Designing a minibinder for bacterial acyl carrier protein

This site on bacterial acyl carrier protein mixes exposed hydrophobic side chains with many carboxylates. A binder faces the problem of covering the greasy groups without stranding the charged ones away from water.

Target sequence: MKNNIEQKIRDFIRDNFLMGEDDGNLSSNDSLLEKGIIDSVGILELVSFLEETFDIKVQDEELVPENLDSIAFIVNYIQHKKPELRG

Starting binder, 91 residues: PLNPEELAAAKQVAALMADFFRELQPLIPDEETHEAFADLLARIQAAVARGESPNPAVSEFRALFKRLAQDPEYRRRRKALRKRKRRRVNQ

This is the structural model for those sequences.
């Protein structure tokens, strides 16, 4: 459900930016760029992950921090793009 | 021509694309690819400055990045860069 979406995103961040180490201090509302968790290139890598994992297309105009700069923003974005995942 | 809301979003996209290019530079293994990204960013910025959609150039930038992401040298550099940034997050 919604925890599945968030967990998949957290797993991606852990595996690609935290070298496999769990970061229990990462709040869903933390800015990924400001906290240095993900760099700007990482946002592009994250977008590719989201497209493949959730079978969505991230439009060029949707590449904005409002959609992508926190786990909470990303979960909300996925749920709007694919409402069947709100379950 | 973009309306005010579209233009505001386009400016955010352009700013993010500029950040992408800045951080991507040490990961690009050859000068020709670097110049291609630089030209696309310039097109993105020019379109926004004219109040026009940058999407054609953004789409090309994203496609070029997807090709770069498959390059073994990019992957080696990216892995090394992630390891260095991981240390900074932990202080």
């Amino acid at each position: 459900m919604k925890n599945n979406i968030e967990q998949k995103i957290r797993d991606f961040i852990r595996d690609n930016f935290l070298m496999g180490e769990d970061d229990g201090n990462l709040s869903s509302n933390d800015s990924l760029l400001e906290k240095g968790i993900i760099d700007s290139v990482g946002i592009l890598e994250l977008v590719s992950f989201l497209e493949e994992t959730f079978d969505i297309k991230v439009q060029d105009e949707e590449l904005v921090p409002e959609n992508l700069d926190s786990i909470a923003f990303i979960v909300n974005y996925i749920q709007h793009k694919k409402p069947e995942l709100r379950g | 021509p973009l309306n005010p809301e579209e233009l505001a979003a386009a400016k955010q996209v352009a700013a993010l694309m500029a950040d992408f290019f800045r951080e991507l530079q040490p990961l690009i293994p050859d000068e020709e690819t670097h110049e291609a990204f630089a030209d696309l960013l310039a097109r993105i910025q020019a379109a926004v400055a004219r109040g026009e959609s940058p999407n054609p150039a953004v789409s090309e930038f994203r496609a070029l990045f997807k090709r770069l992401a498959q390059d073994p040298e990019y992957r080696r550099r990216r892995k090394a860069l992630r390891k260095r940034k991981r240390r900074r997050v932990n202080q």

Every structure and outcome here is computed, and none comes from a binding experiment. Each round mutates the template, meaning the best binder so far.

Round 1. Problem: Binder R62, in helix 3, forms salt bridges with target E51 and D60 and hydrogen-bonds to the target's V58 backbone. What happens to binding with R62Y? Solution: Predicted binding weakens, so the template stays. Tyrosine lies against target V47, S48 and E51 and makes new hydrogen bonds, but these probably cannot replace the charge pairing.

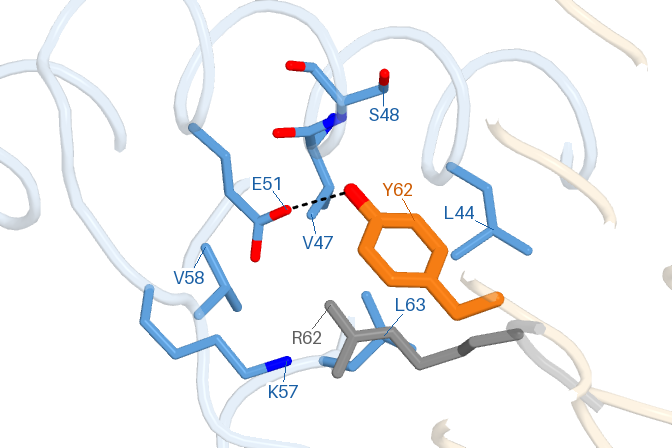
R62Y near target E51 and S48, with the old side chain gray, the new one orange and target residues blue. Here and below, any dashes link polar atoms that lie close in one sampled model; the description keeps to bonds found in a majority of the models.

Round 2. Problem: In helix 4, binder R78 pairs with target D39 and E45, while binder R82 engages target N16 and E45. True or false: R78N/R82L would impair recognition? Solution: True, as modelled, and the pair is dropped. Asparagine hydrogen-bonds to target E45 and leucine meets target F17. The lost salt bridges probably matter, though neither mutation is tested alone.

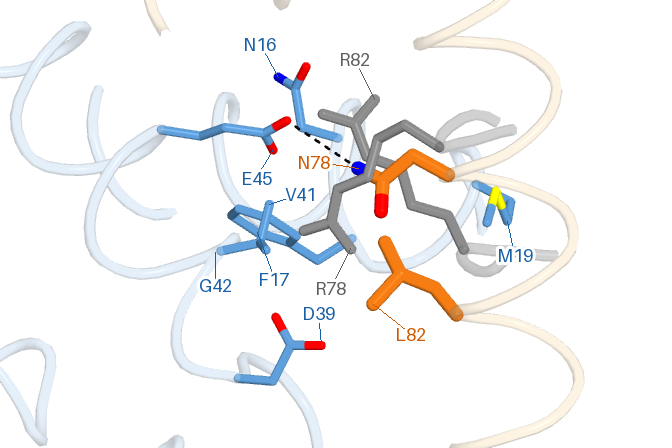
R78N/R82L beside target N16, F17, D39 and E45.

Round 3. Problem: Binder R62 spans target E51 and D60. After R62L, does the binder hold on more or less avidly? Solution: Less avidly, the prediction suggests, and arginine stays. Leucine only grazes target L44, and presumably fails because it offers the carboxylates nothing.

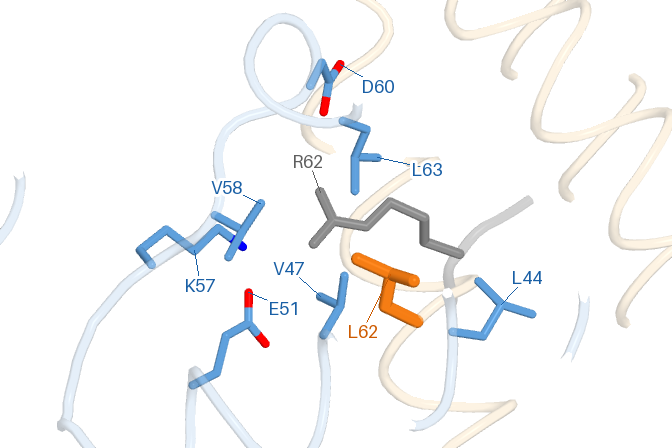
R62L with target L44, E51 and D60.

Round 4. Problem: Binder A9, in helix 1, just brushes target V64. Would A9T give a stronger or weaker binder? Solution: Stronger, by prediction, and A9T enters the template. Threonine rests against target E61, so its extra bulk may extend the interface.

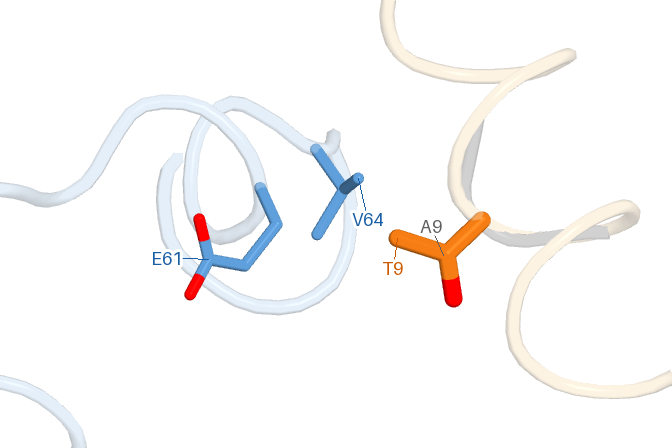
A9T near target E61 and V64.

Round 5. Problem: Binder F20, in helix 1, covers target S40, V41 and L44. Would F20Y make the binder better? Solution: Probably not; it is predicted to be worse and is set aside. Tyrosine contacts target S40, I43 and L44, while binder V13 and L16 lose their contacts with target E61 and L63. The added hydroxyl may fit this largely nonpolar patch poorly and displace the helix.

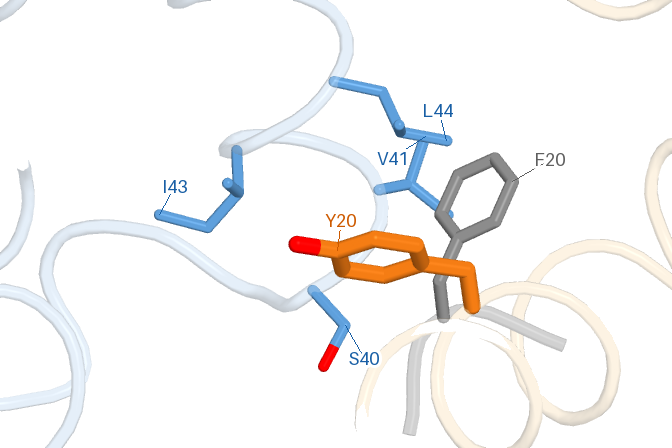
F20Y among target S40, V41, I43 and L44.

Round 6. Problem: Binder V13, in helix 1, sits against target E61. What does V13W do to binding? Solution: Computed binding becomes much weaker, and valine stays. Tryptophan reaches the target's L63 and D60 backbone, but binder Q12, L16 and N55 lose packing contacts. The large ring plausibly props the surfaces apart.

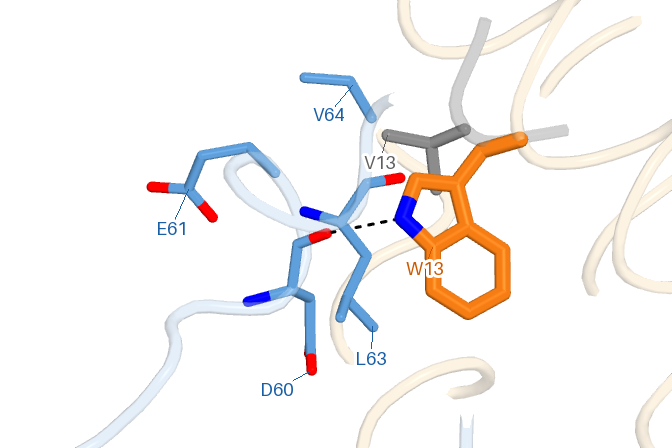
V13W beside target D60, E61 and L63.

Round 7. Problem: Binder Q12, in helix 1, touches target V64. True or false: Q12M would impair recognition? Solution: False; predicted recognition stays about level, and the template is unchanged. Methionine touches the same valine, suggesting that either flexible side chain can serve.

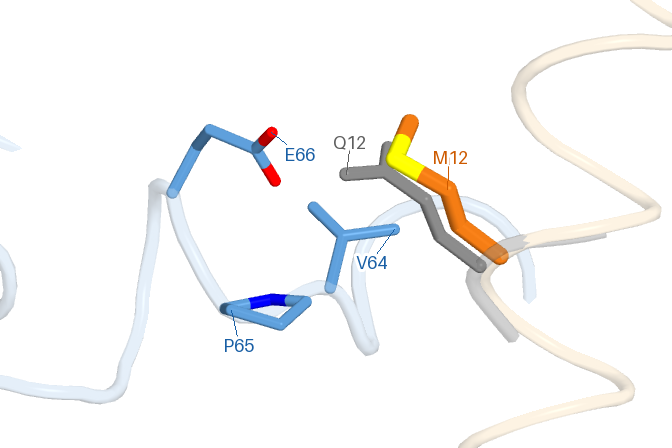
Q12M near target V64, P65 and E66.

Round 8. Problem: Binder L27, in helix 1, contacts target V41, and binder R62 bridges target E51 and D60. After L27M/R62V, is binding more or less avid? Solution: Less avid in the model, so neither is kept. Methionine skims target V41, and valine scarcely reaches target L63. The missing salt bridges are the likely cause, given the earlier replacements of this arginine, but the share due to L27M is unknown.

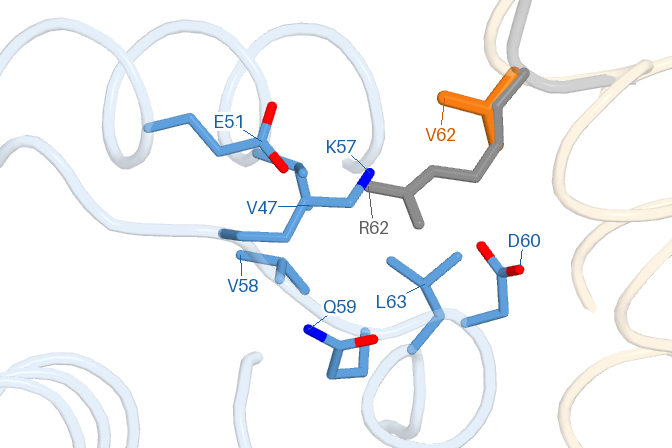
R62V with target E51, D60 and L63.

Round 9. Problem: Binder R78 pairs with target D39 and E45 and leans on target V41. Would you call the R78H variant a stronger or weaker binder? Solution: Weaker, as computed, and the template stands. Histidine manages only a hydrogen bond to target E45. Being shorter and mostly neutral, it probably cannot satisfy both acids.

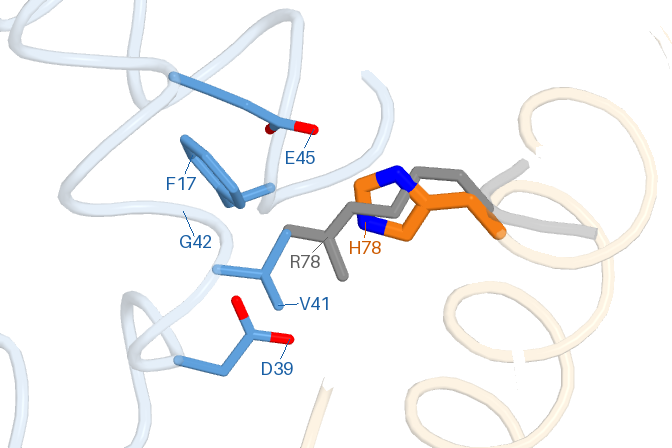
R78H beside target D39, V41 and E45.

Round 10. Problem: In helix 1, binder V13 touches target E61, and binder E23 hydrogen-bonds to the target's S40 backbone near D39. Would V13G/E23H improve the binder? Solution: Probably not; the prediction is far worse, and both are discarded. Glycine hardly meets the target, histidine lies against target D39 without the backbone bond, and binder T9 and Q12 lose contacts. Glycine may also loosen the helix, although the two effects cannot be separated.

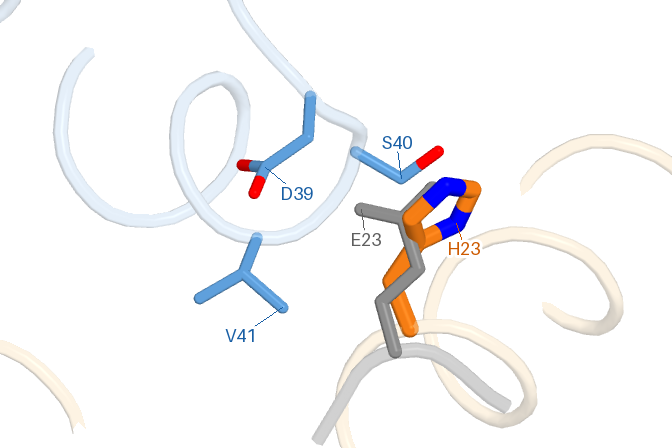
E23H near target D39, S40 and V41.

Round 11. Problem: Binder E23 bonds to the target's S40 backbone but sits close to the like charge of target D39. What happens to binding with E23R? Solution: It is predicted to weaken, so glutamate remains. Arginine touches target D39 without forming a salt bridge, and the backbone bond disappears. Accepting that bond seems to be worth more than relieving the repulsion.

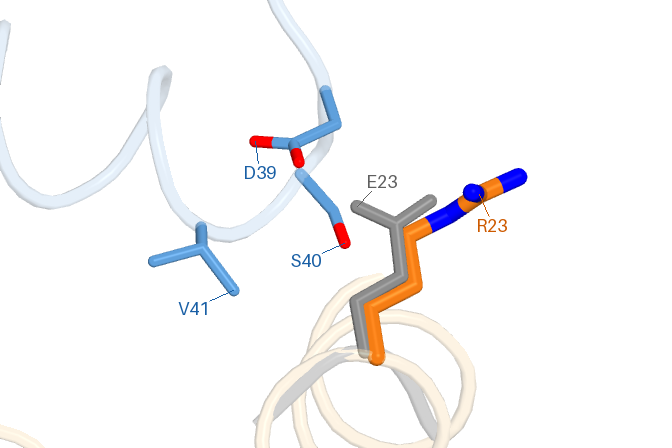
E23R near target D39, S40 and V41.

Round 12. Problem: Binder V58, in helix 3, rests against target D60. True or false: V58N would impair recognition? Solution: True in the prediction, and valine is retained. Asparagine keeps the contact and adds a hydrogen bond to target D60, so the contacts do not explain the decline.

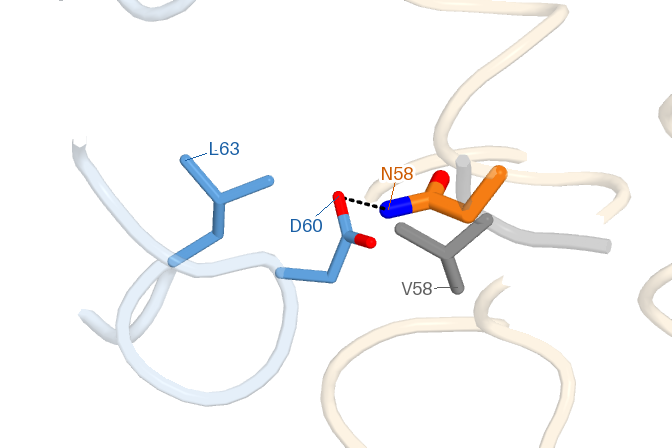
V58N beside target D60 and L63.

Round 13. Problem: Binder R86, in helix 4, lies along target loop residues L18 and M19. After R86Y, does the binder bind more or less avidly? Solution: More avidly, the model suggests, and R86Y joins A9T in the template. Tyrosine keeps both contacts and hydrogen-bonds to target E21. A ring tipped with a hydroxyl likely suits this partly greasy, partly acidic loop.

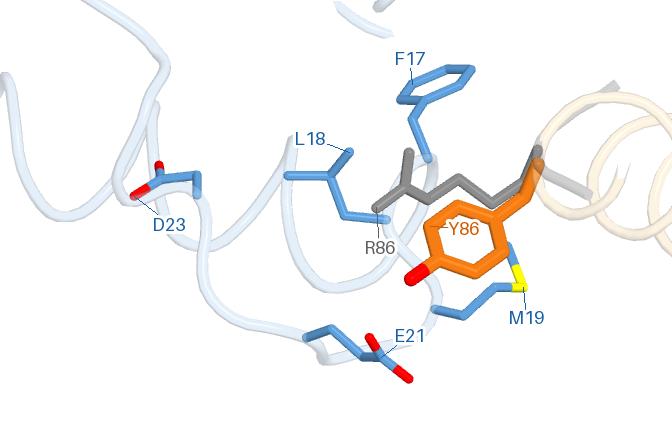
R86Y with target L18, M19 and E21.

Round 14. Problem: Binder L16, in helix 1, contacts target L63. Would L16V give a stronger or weaker binder? Solution: Neither; predicted binding is comparable, and the template keeps leucine. Valine makes only glancing contact with target L63 and P65, so close packing here may contribute little.

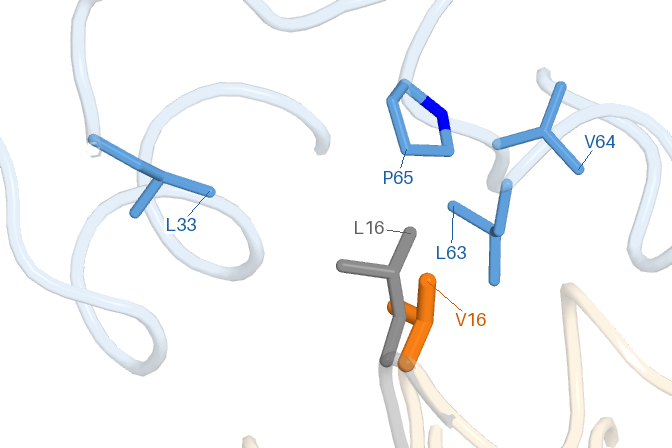
L16V near target L63, V64 and P65.

Round 15. Problem: Binder R62 pairs with target E51 and D60 and also touches target L63. Would R62E make the binder better? Solution: Probably not; it is modelled as far worse and is rejected. Glutamate puts a negative charge near both acids. Turning attraction into repulsion would explain a larger penalty than the neutral replacements bring.

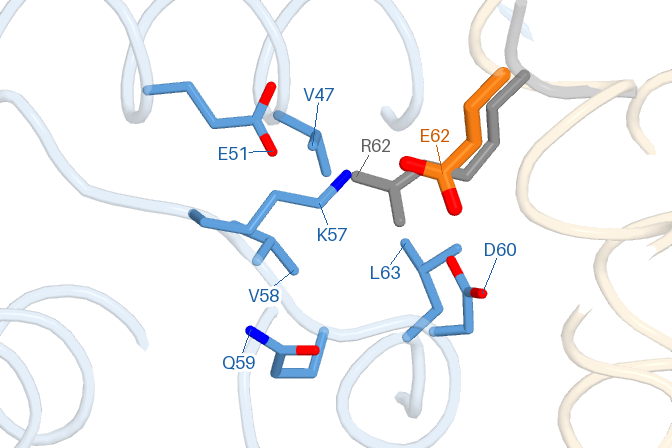
R62E with target E51, K57 and D60.

Round 16. Problem: Binder F20 now contacts target S40 and L44, while binder R82 hydrogen-bonds to target N16 and touches target F17. What happens to binding with F20V/R82K? Solution: Predicted binding improves, and both are carried forward. Valine fits against target S40, V41 and L44. Lysine keeps the contacts with the target's N16 backbone and F17 and forms a salt bridge with target E45, which loses its hydrogen bond to binder Y74. Binder L16 and E23 also gain contacts. Closer seating of helix 1 or the added charge pair could be responsible, but neither mutation is isolated.

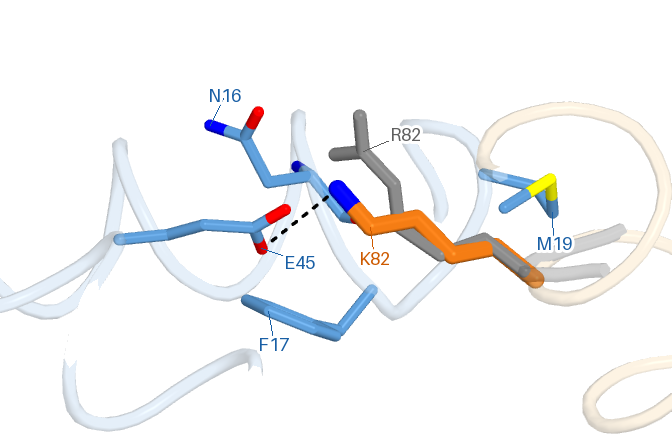
R82K beside target N16, F17 and E45.

The best design overall carries A9T/F20V/R82K/R86Y and is predicted to be far better than the start, with a confidently modelled interface.

Final sequence: PLNPEELATAKQVAALMADVFRELQPLIPDEETHEAFADLLARIQAAVARGESPNPAVSEFRALFKRLAQDPEYRRRRKALKKRKYRRVNQ

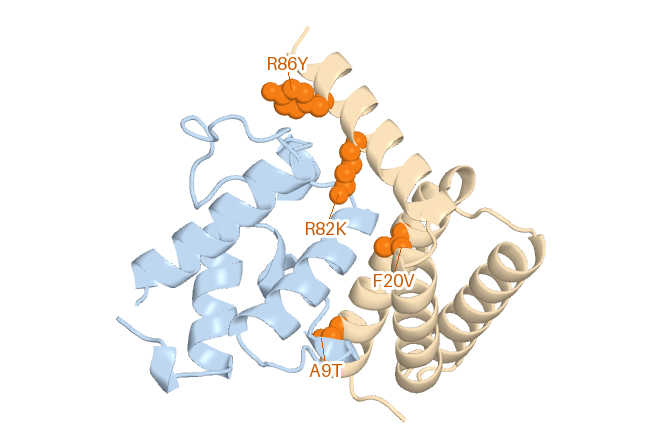
The final complex, with the target pale blue, the binder pale orange and the A9T/F20V/R82K/R86Y side chains as orange spheres.

For this target, the predictions favor long, positive side chains that reach particular carboxylates. Binder R62, facing target E51 and D60, has the clearest support, followed by binder R78, facing target D39 and E45. Binder K66, K82 and K85 add further salt bridges. The hydrophobic patch around target V41 and L44 is covered by binder V20, L24 and F65, although the last two are untested.

Elsewhere on the binder, the predictions favor compact, branched side chains at T9, V13 and V58, a hydrogen-bond acceptor at E23 for the target's S40 backbone, and tyrosine at 86 against the target loop. Binder positions 12 and 16 tolerate some change. The models disfavor a neutral or especially an acidic residue at 62, a shorter, uncharged one at 78, great bulk at 13, tyrosine at 20 and asparagine at 58. Even on this acidic surface, they do not reward a positive charge at 23 that gives up the backbone hydrogen bond.